# Editing an antibody Fv against a Sutcliffiella DUF2202 domain-containing protein

Target sequence: MLTYALQDEYLAQARYNNIIATFGNIRTFVQIKDAEMRHISALLPLFERYQVPLPIDISQSLVTTPDNLKAAYAAGVQGEIENISMYDKFLTMNIPTDVRNVFTQLRNASVNHLAAFERGLARK

Starting Fv, numbered sequentially along each chain: VH: QVQLQQSGAELARPGASVKLSCKASGYTFTSYLINWVKQRTGQGLEWIGEIIPGKGVAYYNEKFKGKATLTADKSSSTAYMQLSSLTSEDSAVYFCTRINDDEVTDNLNFDYWGQGTLVTVSA VL: QAVVTQESALTTSPGETVTLTCRSSTGAVTESNNANWVQEKPDHLFTGLIGGTSIRFPGVPARFSGSLIGDKAALTITGAQTEDEAIYFCALLVLDDFVFGGGTKLTVL

This is the structural model for those sequences.
């Protein structure tokens, strides 16, 4: 569970980094990329506590760059939907309370990110 | 000249509803966003929400969901805000303001403001 | 819940340079917070001054400038004039929600 969560946060961070590099410092992507860094930082202590090996971050090789800014917002929407679905699935399982608390916080943050991307997409 | 002309003062009883208007002129109404802001006496400003007039899609500050309803009429270049279930906490001046949505940075900029509409809810 | 904090009051004199600041409870203010500065004069006369942290709107006097100073957004009035006596609000965009500061009352004596 922890490995999948961290890999998905790495993927989100790489996606938003590519969008920023291509389209510039678009405020929504900058803010949410910064949030993804905090999500990664929240997960890392759990790996040490539960003695789970850290995966190698290969997310940069997995991301694609959207063709335009509207497509970038749509990619953000889809990525946050998938992230929420992943945490919802994990939260149905029997997991330690500290892991549950972190997953709940990250899931709730992704709901806010989804709303922000949906509003940005609607303005396009 | 860009102008946002707001409707006149409202006096209402608790539990009633009021509908405020904001008539835009001097620009293409559907090319800009409209936001609404609340100012209570002796307090700062609170952002209520945003309407995209071209699409009729509205977004709300969580605090105002269920309190405010934002709409727009493209044919009259007029934005509306309905306040429902009024209480004394709703007594305030309400402003509409135009948002310039910068397509390069996605910055949202409050460039023109209406004159405000006073709403008084007497207990 | 983000809180945006401004000085409650500042006093300056004509010709002086004064800087108003805007701090966020969520962390350092950056360009992504899209700082806006708005002037309120008597009888609820609101005028937009600056958006996107530093972009002056058309018709706004050049003595008004916006910037980031340390962890805060800042409005600088270079060569304050008596007509600059007003309340100045900042607004920060936190994700997609605007949060207004409490306003700074600027007195020009």
């Amino acid at each position: 569970m922890l490995t999948y969560a961290l890999q998905d946060e790495y993927l989100a961070q790489a996606r938003y980094n590519n969008i920023i590099a291509t389209f510039g410092n678009i405020r929504t992507f900058v803010q949410i990329k910064d949030a993804e860094m905090r999500h990664i930082s929240a997960l890392l202590p759990l790996f040490e506590r539960y003695q789970v090996p850290l995966p190698i971050d290969i997310s940069q090789s997995l991301v694609t760059t959207p063709d335009n800014l509207k497509a970038a917002y749509a990619a953000g929407v889809q990525g946050e939907i998938e992230n929420i679905s992943m945490y919802d699935k994990f939260l149905t399982m029997n997991i330690p309370t500290d892991v549950r608390n972190v997953f709940t916080q990250l899931r709730n943050a992704s709901v806010n990110h989804l709303a922000a991307f949906e509003r940005g997409l609607a303005r396009k | 000249q860009v102008q946002l002309q707001q409707s006149g003062a409202e006096l209402a009883r608790p539990g009633a509803s009021v509908k405020l208007s904001c008539k835009a002129s001097g620009y293409t109404f559907t090319s800009y966003l409209i936001n609404w802001v609340k100012q209570r006496t002796g307090q700062g400003l609170e952002w209520i929400g945003e309407i995209i007039p071209g699409k009729g899609v509205a977004y709300y500050n969580e605090k105002f969901k269920g309190k405010a309803t934002l709409t727009a009429d493209k044919s009259s270049s007029t934005a509306y805000m309905q306040l429902s279930s009024l209480t004394s906490e709703d007594s305030a001046v309400y402003f509409c303001t135009r948002i310039n949505d910068d397509e390069v940075t996605d910055n949202l900029n409050f460039d023109y403001w209406g004159q405000g509409t006073l709403v008084t809810v007497s207990a | 819940q983000a809180v945006v904090t401004q000085e409650s009051a500042l006093t300056t004199s004509p010709g002086e340079t004064v800087t108003l600041t805007c701090r966020s409870s969520t962390g350092a203010v950056t360009e992504s917070n899209n700082a806006n500065w708005v002037q309120e004069k008597p009888d609820h006369l609101f005028t937009g001054l600056i958006g996107g942290t530093s972009i002056r709107f058309p018709g706004v006097p050049a003595r008004f400038s916006g910037s980031l100073i340390g962890d805060k957004a800042a409005l600088t009035i270079t060569g304050a004039q008596t007509e600059d006596e007003a309340i100045y609000f900042c607004a920060l965009l936190v994700l997609d929600d605007f949060v207004f500061g409490g306003g700074t009352k600027l007195t020009v004596l």

All complexes here were modelled, and every binding outcome is a prediction, not a measurement.

## Round 1: VL L93F

VL L93F ranked worse than the starting design. In CDR-L3, leucine had rested against target R27 while its backbone hydrogen-bonded to target Q31. The variant could not be placed reliably, perhaps because a rigid ring fitted this space poorly.

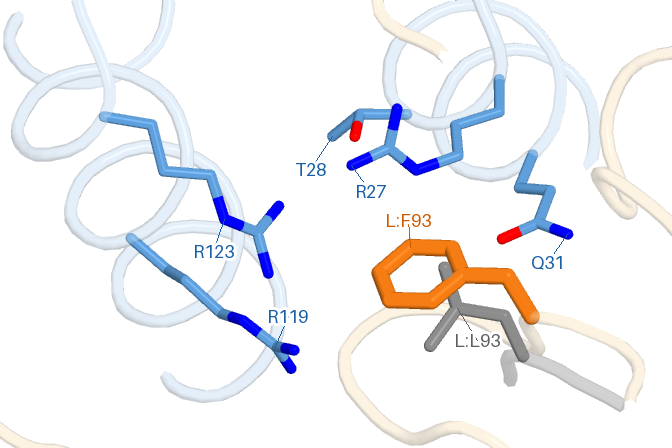
VL L93F near target R27, Q31 and R123, with the old side chain gray, the new one orange and target residues blue. Only one of the repeated predictions is pictured each time, with dashes for its possible hydrogen bonds; a bond that most other predictions lack is treated as absent in the text.

## Round 2: VH E103I + D106F + L108Q and VL D97W

With VH E103I + D106F + L108Q and VL D97W, computed binding went down sharply. VH D106 and VL D97 had formed salt bridges with target K124 and R119, VH L108 had lain against target R27 and R123, and VH E103 had grazed target L69. No dependable complex emerged. Removing three acids opposite a basic surface was a plausible cause, though no edit was isolated.

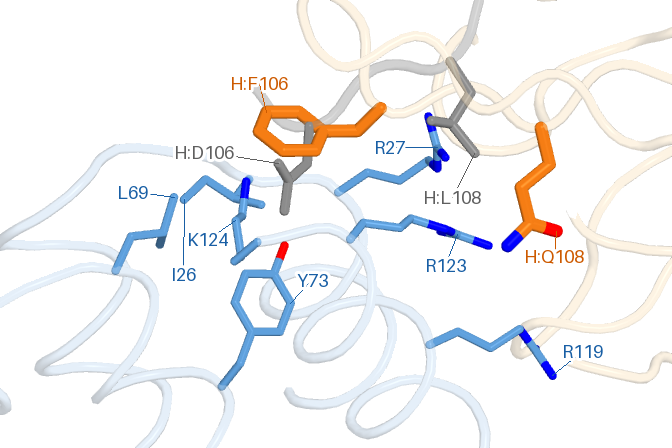
VH D106F + L108Q with target R27, Y73, R123 and K124.

## Round 3: VH D106Q

VH D106Q increased predicted affinity and became the incumbent. This CDR-H3 glutamine traded aspartate's salt bridge with target K124 for a hydrogen bond, kept the bonds to target R27 and Y73, and reached target L69. VH E103 took over the salt bridge, which may have offset the lost charge, although VH T105 lost its backbone bond to target R27.

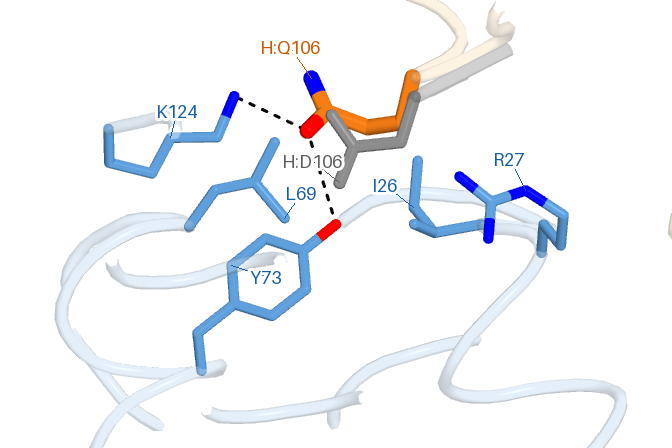
VH D106Q with target I26, R27, L69, Y73 and K124.

## Round 4: VH L33M + Y59W

VH L33M + Y59W scored level with the incumbent and was not kept. Methionine in CDR-H1 touched target R123, as leucine had. Tryptophan in CDR-H2 spread from target R119 onto A122 and R123, but the VH E103 salt bridge disappeared, so gains and losses may have cancelled.

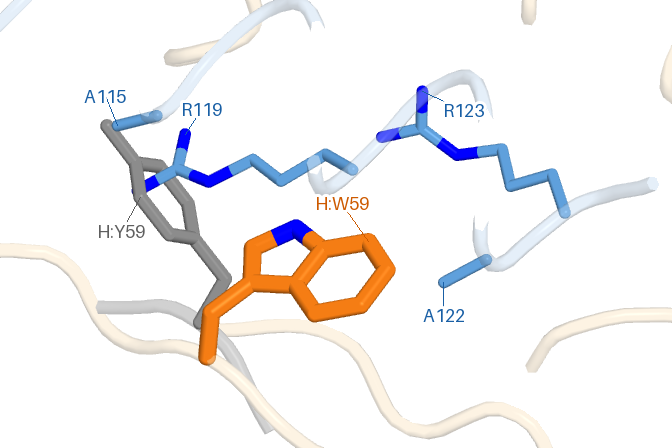
VH Y59W beside target R119, A122 and R123.

## Round 5: VH D101E

Computed binding went up with VH D101E, which was carried forward. The CDR-H3 aspartate had only brushed target R123. Glutamate, one methylene longer, lay against it and formed a salt bridge with target K124. That reach apparently outweighed losing VH E103's bridge to the same lysine and VH Q106's bond to target Y73.

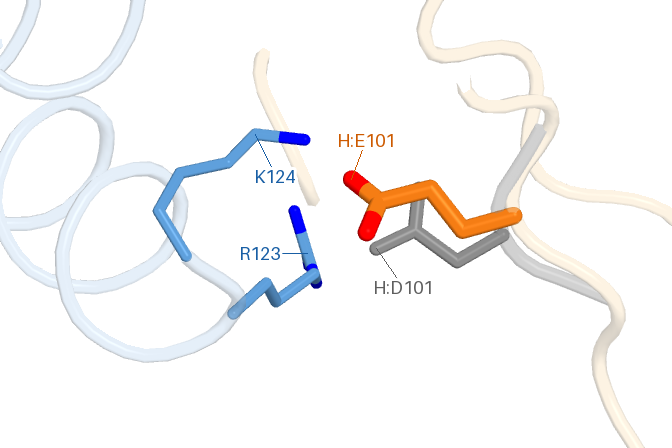
VH D101E with target R123 and K124.

## Round 6: VL S32V

VL S32V was expected to hurt binding and was dropped. In CDR-L1, serine had touched target V30 and hydrogen-bonded through its backbone to target Q31. Valine contacted target R27, V30 and Q31 but lost that bond. Its branched side chain may have nudged the backbone out of position.

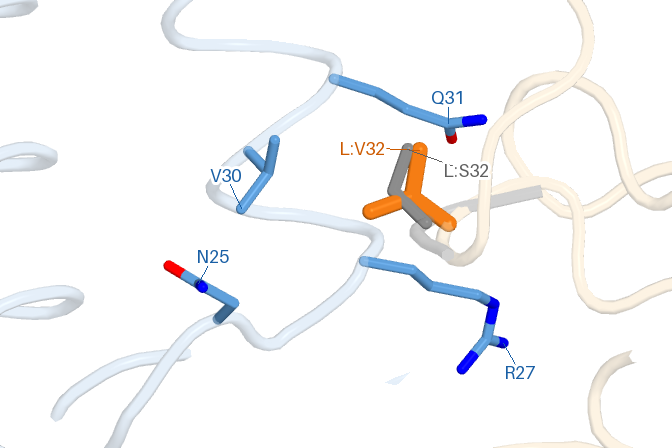
VL S32V near target R27, V30 and Q31.

## Round 7: VH Y59S + Q106G

VH Y59S + Q106G scored above the incumbent and replaced it. Serine kept contact with target R119 but gave up A122. Glycine shed the contacts with target I26, L69 and K124, retaining only the backbone bond to R27.

Meanwhile, the backbone of VH Y60 bonded to target R119, and VH T105 regained its backbone bond to target R27. Smaller residues may have let the loops settle better, but neither edit could be credited alone.

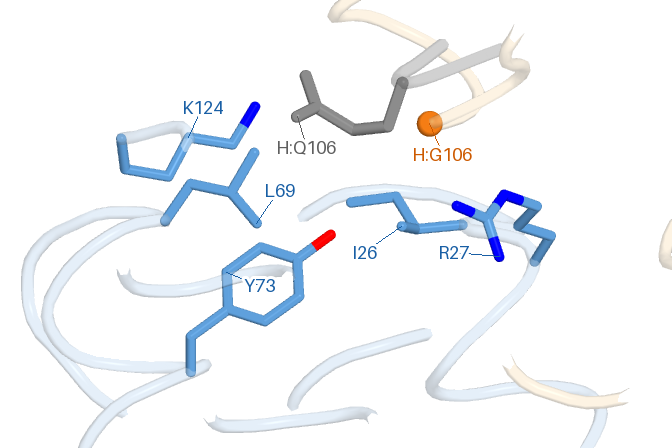
VH Q106G with target I26, R27, L69 and K124.

## Round 8: VH I52Y + S59D and VL S32R + D96N

Predicted affinity decreased steeply with VH I52Y + S59D and VL S32R + D96N, and the binding mode became uncertain. VH I52 had sat against target A122 and R123, and VH S59 against target R119. VL D96 had formed salt bridges with target R27 and R123, which neutral asparagine cannot do. Arginine at VL 32 also added positive charge where serine had touched target R27. Any of these changes could have contributed.

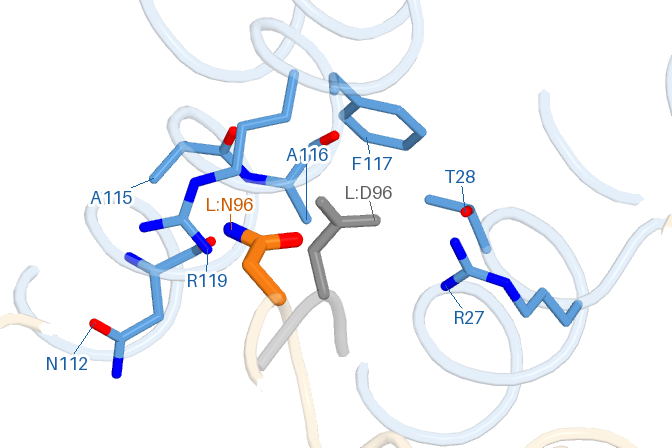
VL D96N, laid onto the earlier design's pose, near target R27, A116 and R119.

## Round 9: VH I52Y + S59G

VH I52Y + S59G ranked far worse, again without a trustworthy placement. Both edits lay in CDR-H2, facing target R119, A122 and R123. Since I52Y also appeared in round 8, crowding by tyrosine was a reasonable suspect, but glycine might also have loosened the loop.

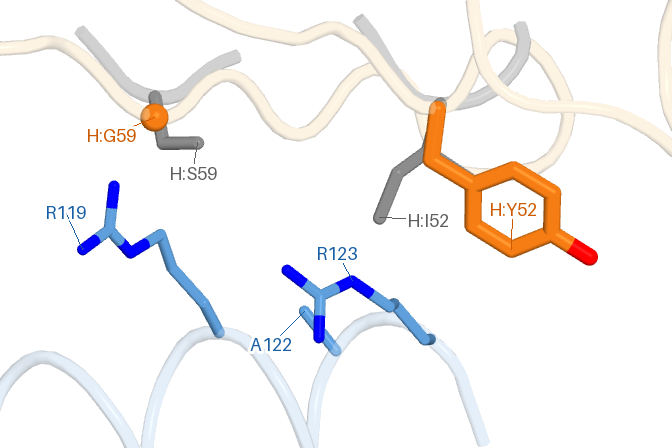
VH I52Y + S59G facing target R119, A122 and R123.

## Round 10: VH V57A + T105W + G106D and VL D97E

VH V57A + T105W + G106D and VL D97E raised computed binding, and all four were kept. VH W105 preserved threonine's backbone bond to target R27 and added a broad surface against target N25, R27 and V30. The restored VH D106 touched target I26, hydrogen-bonded to Y73 and paired with K124, while VH E101 lost its contacts with target R123 and K124.

VL E97 kept the salt bridge to target R119 and also lay along that side chain. VH A57 gave up a faint contact with target A122. The gain belonged to the set as a whole.

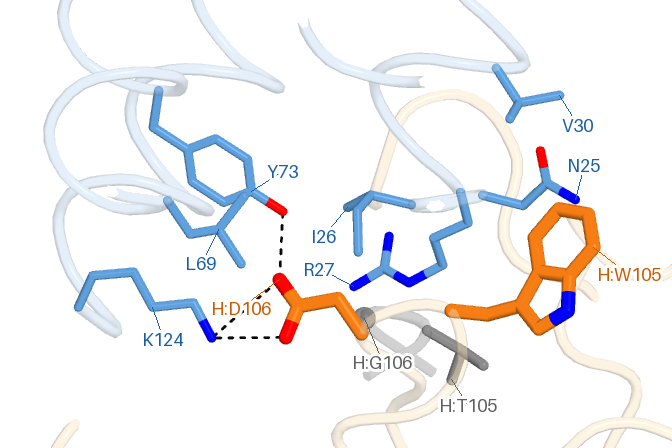
VH T105W + G106D with target N25, I26, R27, V30, Y73 and K124.

## Round 11: VL S32V + D96W

VL S32V + D96W scored far below the incumbent and left the complex poorly defined. VL D96 had formed salt bridges with target R27, R119 and R123, so tryptophan put a bulky neutral ring in a cluster of positive charges. That probably added to the harm predicted for S32V alone in round 6.

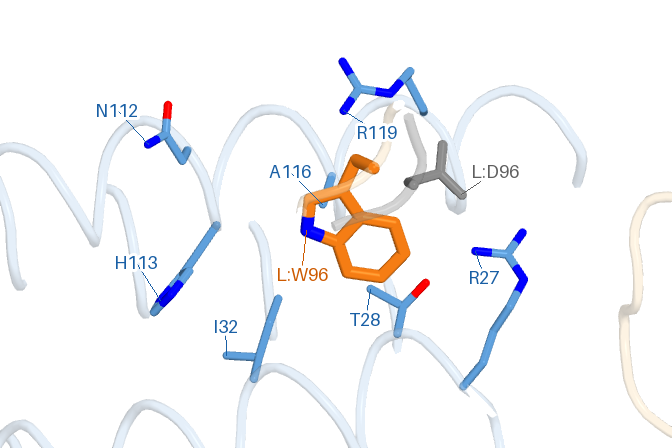
VL D96W, laid onto the earlier design's pose, near target R27, A116 and R119.

## Round 12: VL V94L

Predicted affinity decreased with VL V94L. Both side chains only skimmed target Q31, so direct contacts did not explain the result. VH W105, VL S32 and VL E97 each lost some packing, hinting that this CDR-L3 position helped position other residues.

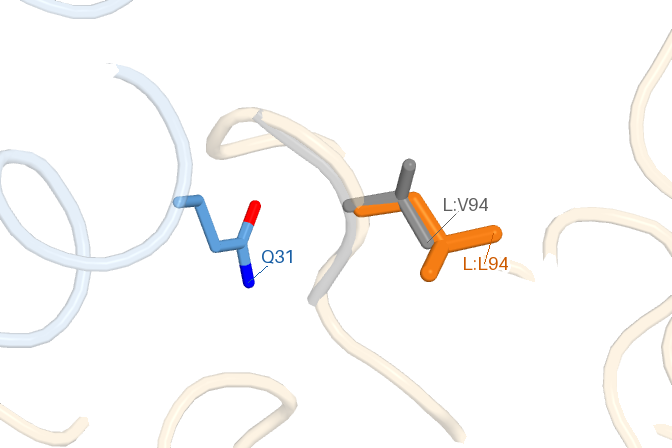
VL V94L beside target Q31.

## Round 13: VH W105D

VH W105D sent computed binding down a long way. Aspartate held no lasting contact, forfeiting both the packing on target N25, R27 and V30 and the backbone bond to R27. Neighbouring VH D106 also lost its links to target Y73 and K124. Despite the nearby arginine, this position seemed to suit an uncharged residue, whether the earlier threonine or tryptophan.

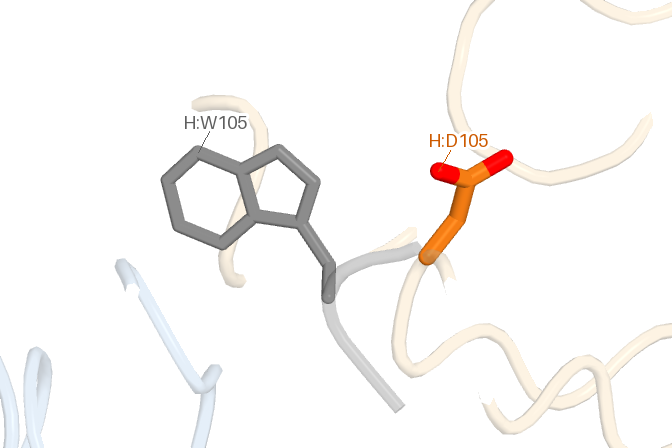
VH W105D, with the old binder laid onto the new pose and no target residue close enough to be drawn.

## Round 14: VH D106S

VH D106S ranked far worse than the incumbent. Serine kept the backbone bond to target R27 but lost target I26, Y73 and K124. Although VH E101 picked up the lysine, VH W105 slipped off target R27 and V30. Glutamine and glycine had served here beside threonine, so the aspartate may have mattered particularly for holding the tryptophan in place.

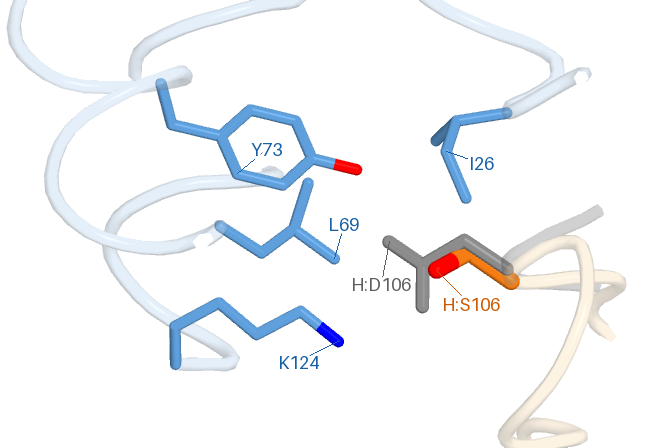
VH D106S with target I26, Y73 and K124.

## Round 15: VH L108W

VH L108W was expected to hurt binding badly, and its position on the target was unresolved. The CDR-H3 leucine had nestled against target R27 and R123. Tryptophan was probably too large to fit without disturbing two arginines that also supplied salt bridges.

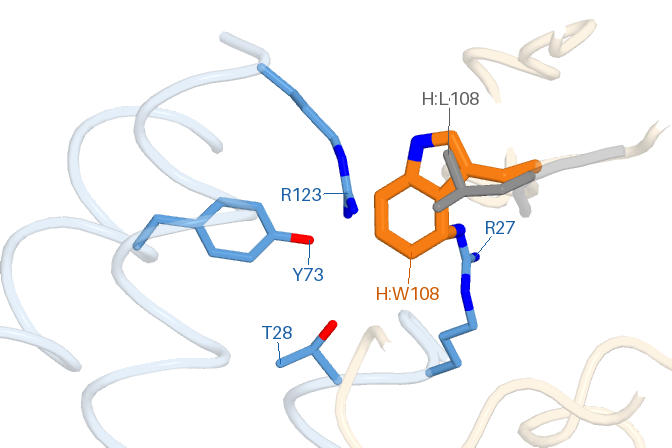
VH L108W near target R27, Y73 and R123.

## Round 16: VH I52M

VH I52M scored below the incumbent and was set aside. Methionine touched target A122 and R123 just as isoleucine had, so the contacts offered no explanation. A flexible chain may have cost more to immobilize than a compact, branched one.

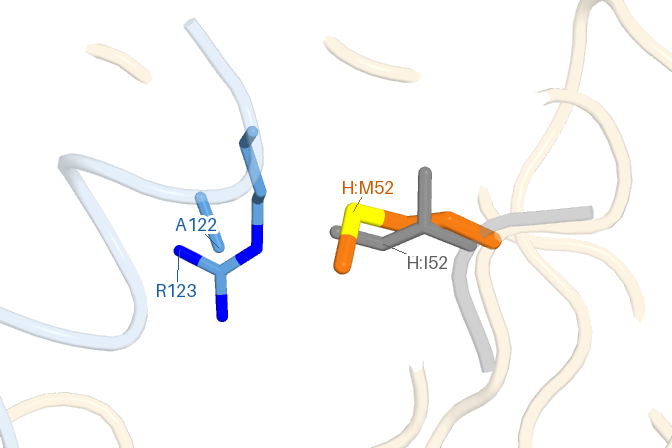
VH I52M against target A122 and R123.

## The final design

The round 10 design was the best overall, with a confidently modelled interface and predicted binding far above the start. It carried VH V57A + Y59S + D101E + T105W and VL D97E, with VH 106 back at aspartate.

Final sequence: VH: QVQLQQSGAELARPGASVKLSCKASGYTFTSYLINWVKQRTGQGLEWIGEIIPGKGAASYNEKFKGKATLTADKSSSTAYMQLSSLTSEDSAVYFCTRINEDEVWDNLNFDYWGQGTLVTVSA VL: QAVVTQESALTTSPGETVTLTCRSSTGAVTESNNANWVQEKPDHLFTGLIGGTSIRFPGVPARFSGSLIGDKAALTITGAQTEDEAIYFCALLVLDEFVFGGGTKLTVL

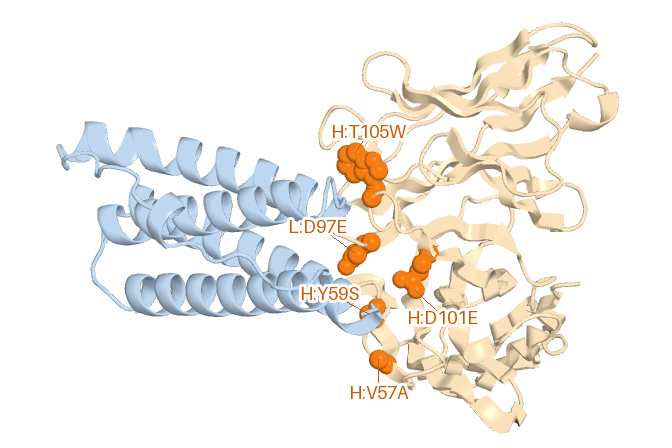
The final complex, with the target pale blue, the binder pale orange and side chains that differ from the start as orange spheres.

## What this target wants from a binder

The predictions favored acids facing the target's basic residues: VL D96 among R27, R119 and R123, VH E50 at R123, VL E97 at R119 and VH D106 at K124. VH 106 accepted neutral residues in earlier designs, but preferred aspartate to serine once tryptophan sat beside it. At VH 101, glutamate was favored over aspartate, although its contacts did not persist.

The favored packing came from a broad aromatic at VH 105, over target N25, R27 and V30, and aliphatic residues at VH I52, VH L108 and VL L93. VH 59 tolerated both large and small side chains. Backbone hydrogen bonds completed the interface, from VH 105 and 106 to target R27 and from VL S32, L93 and L95 to target Q31.

The predictions argued against larger rings at VL 93 and VH 108, an acid at VH 105, valine at VL 32, leucine at VL 94 and methionine at VH 52. Tyrosine at VH 52 and loss of the VL 96 charge also looked risky, though both were tested only alongside other edits.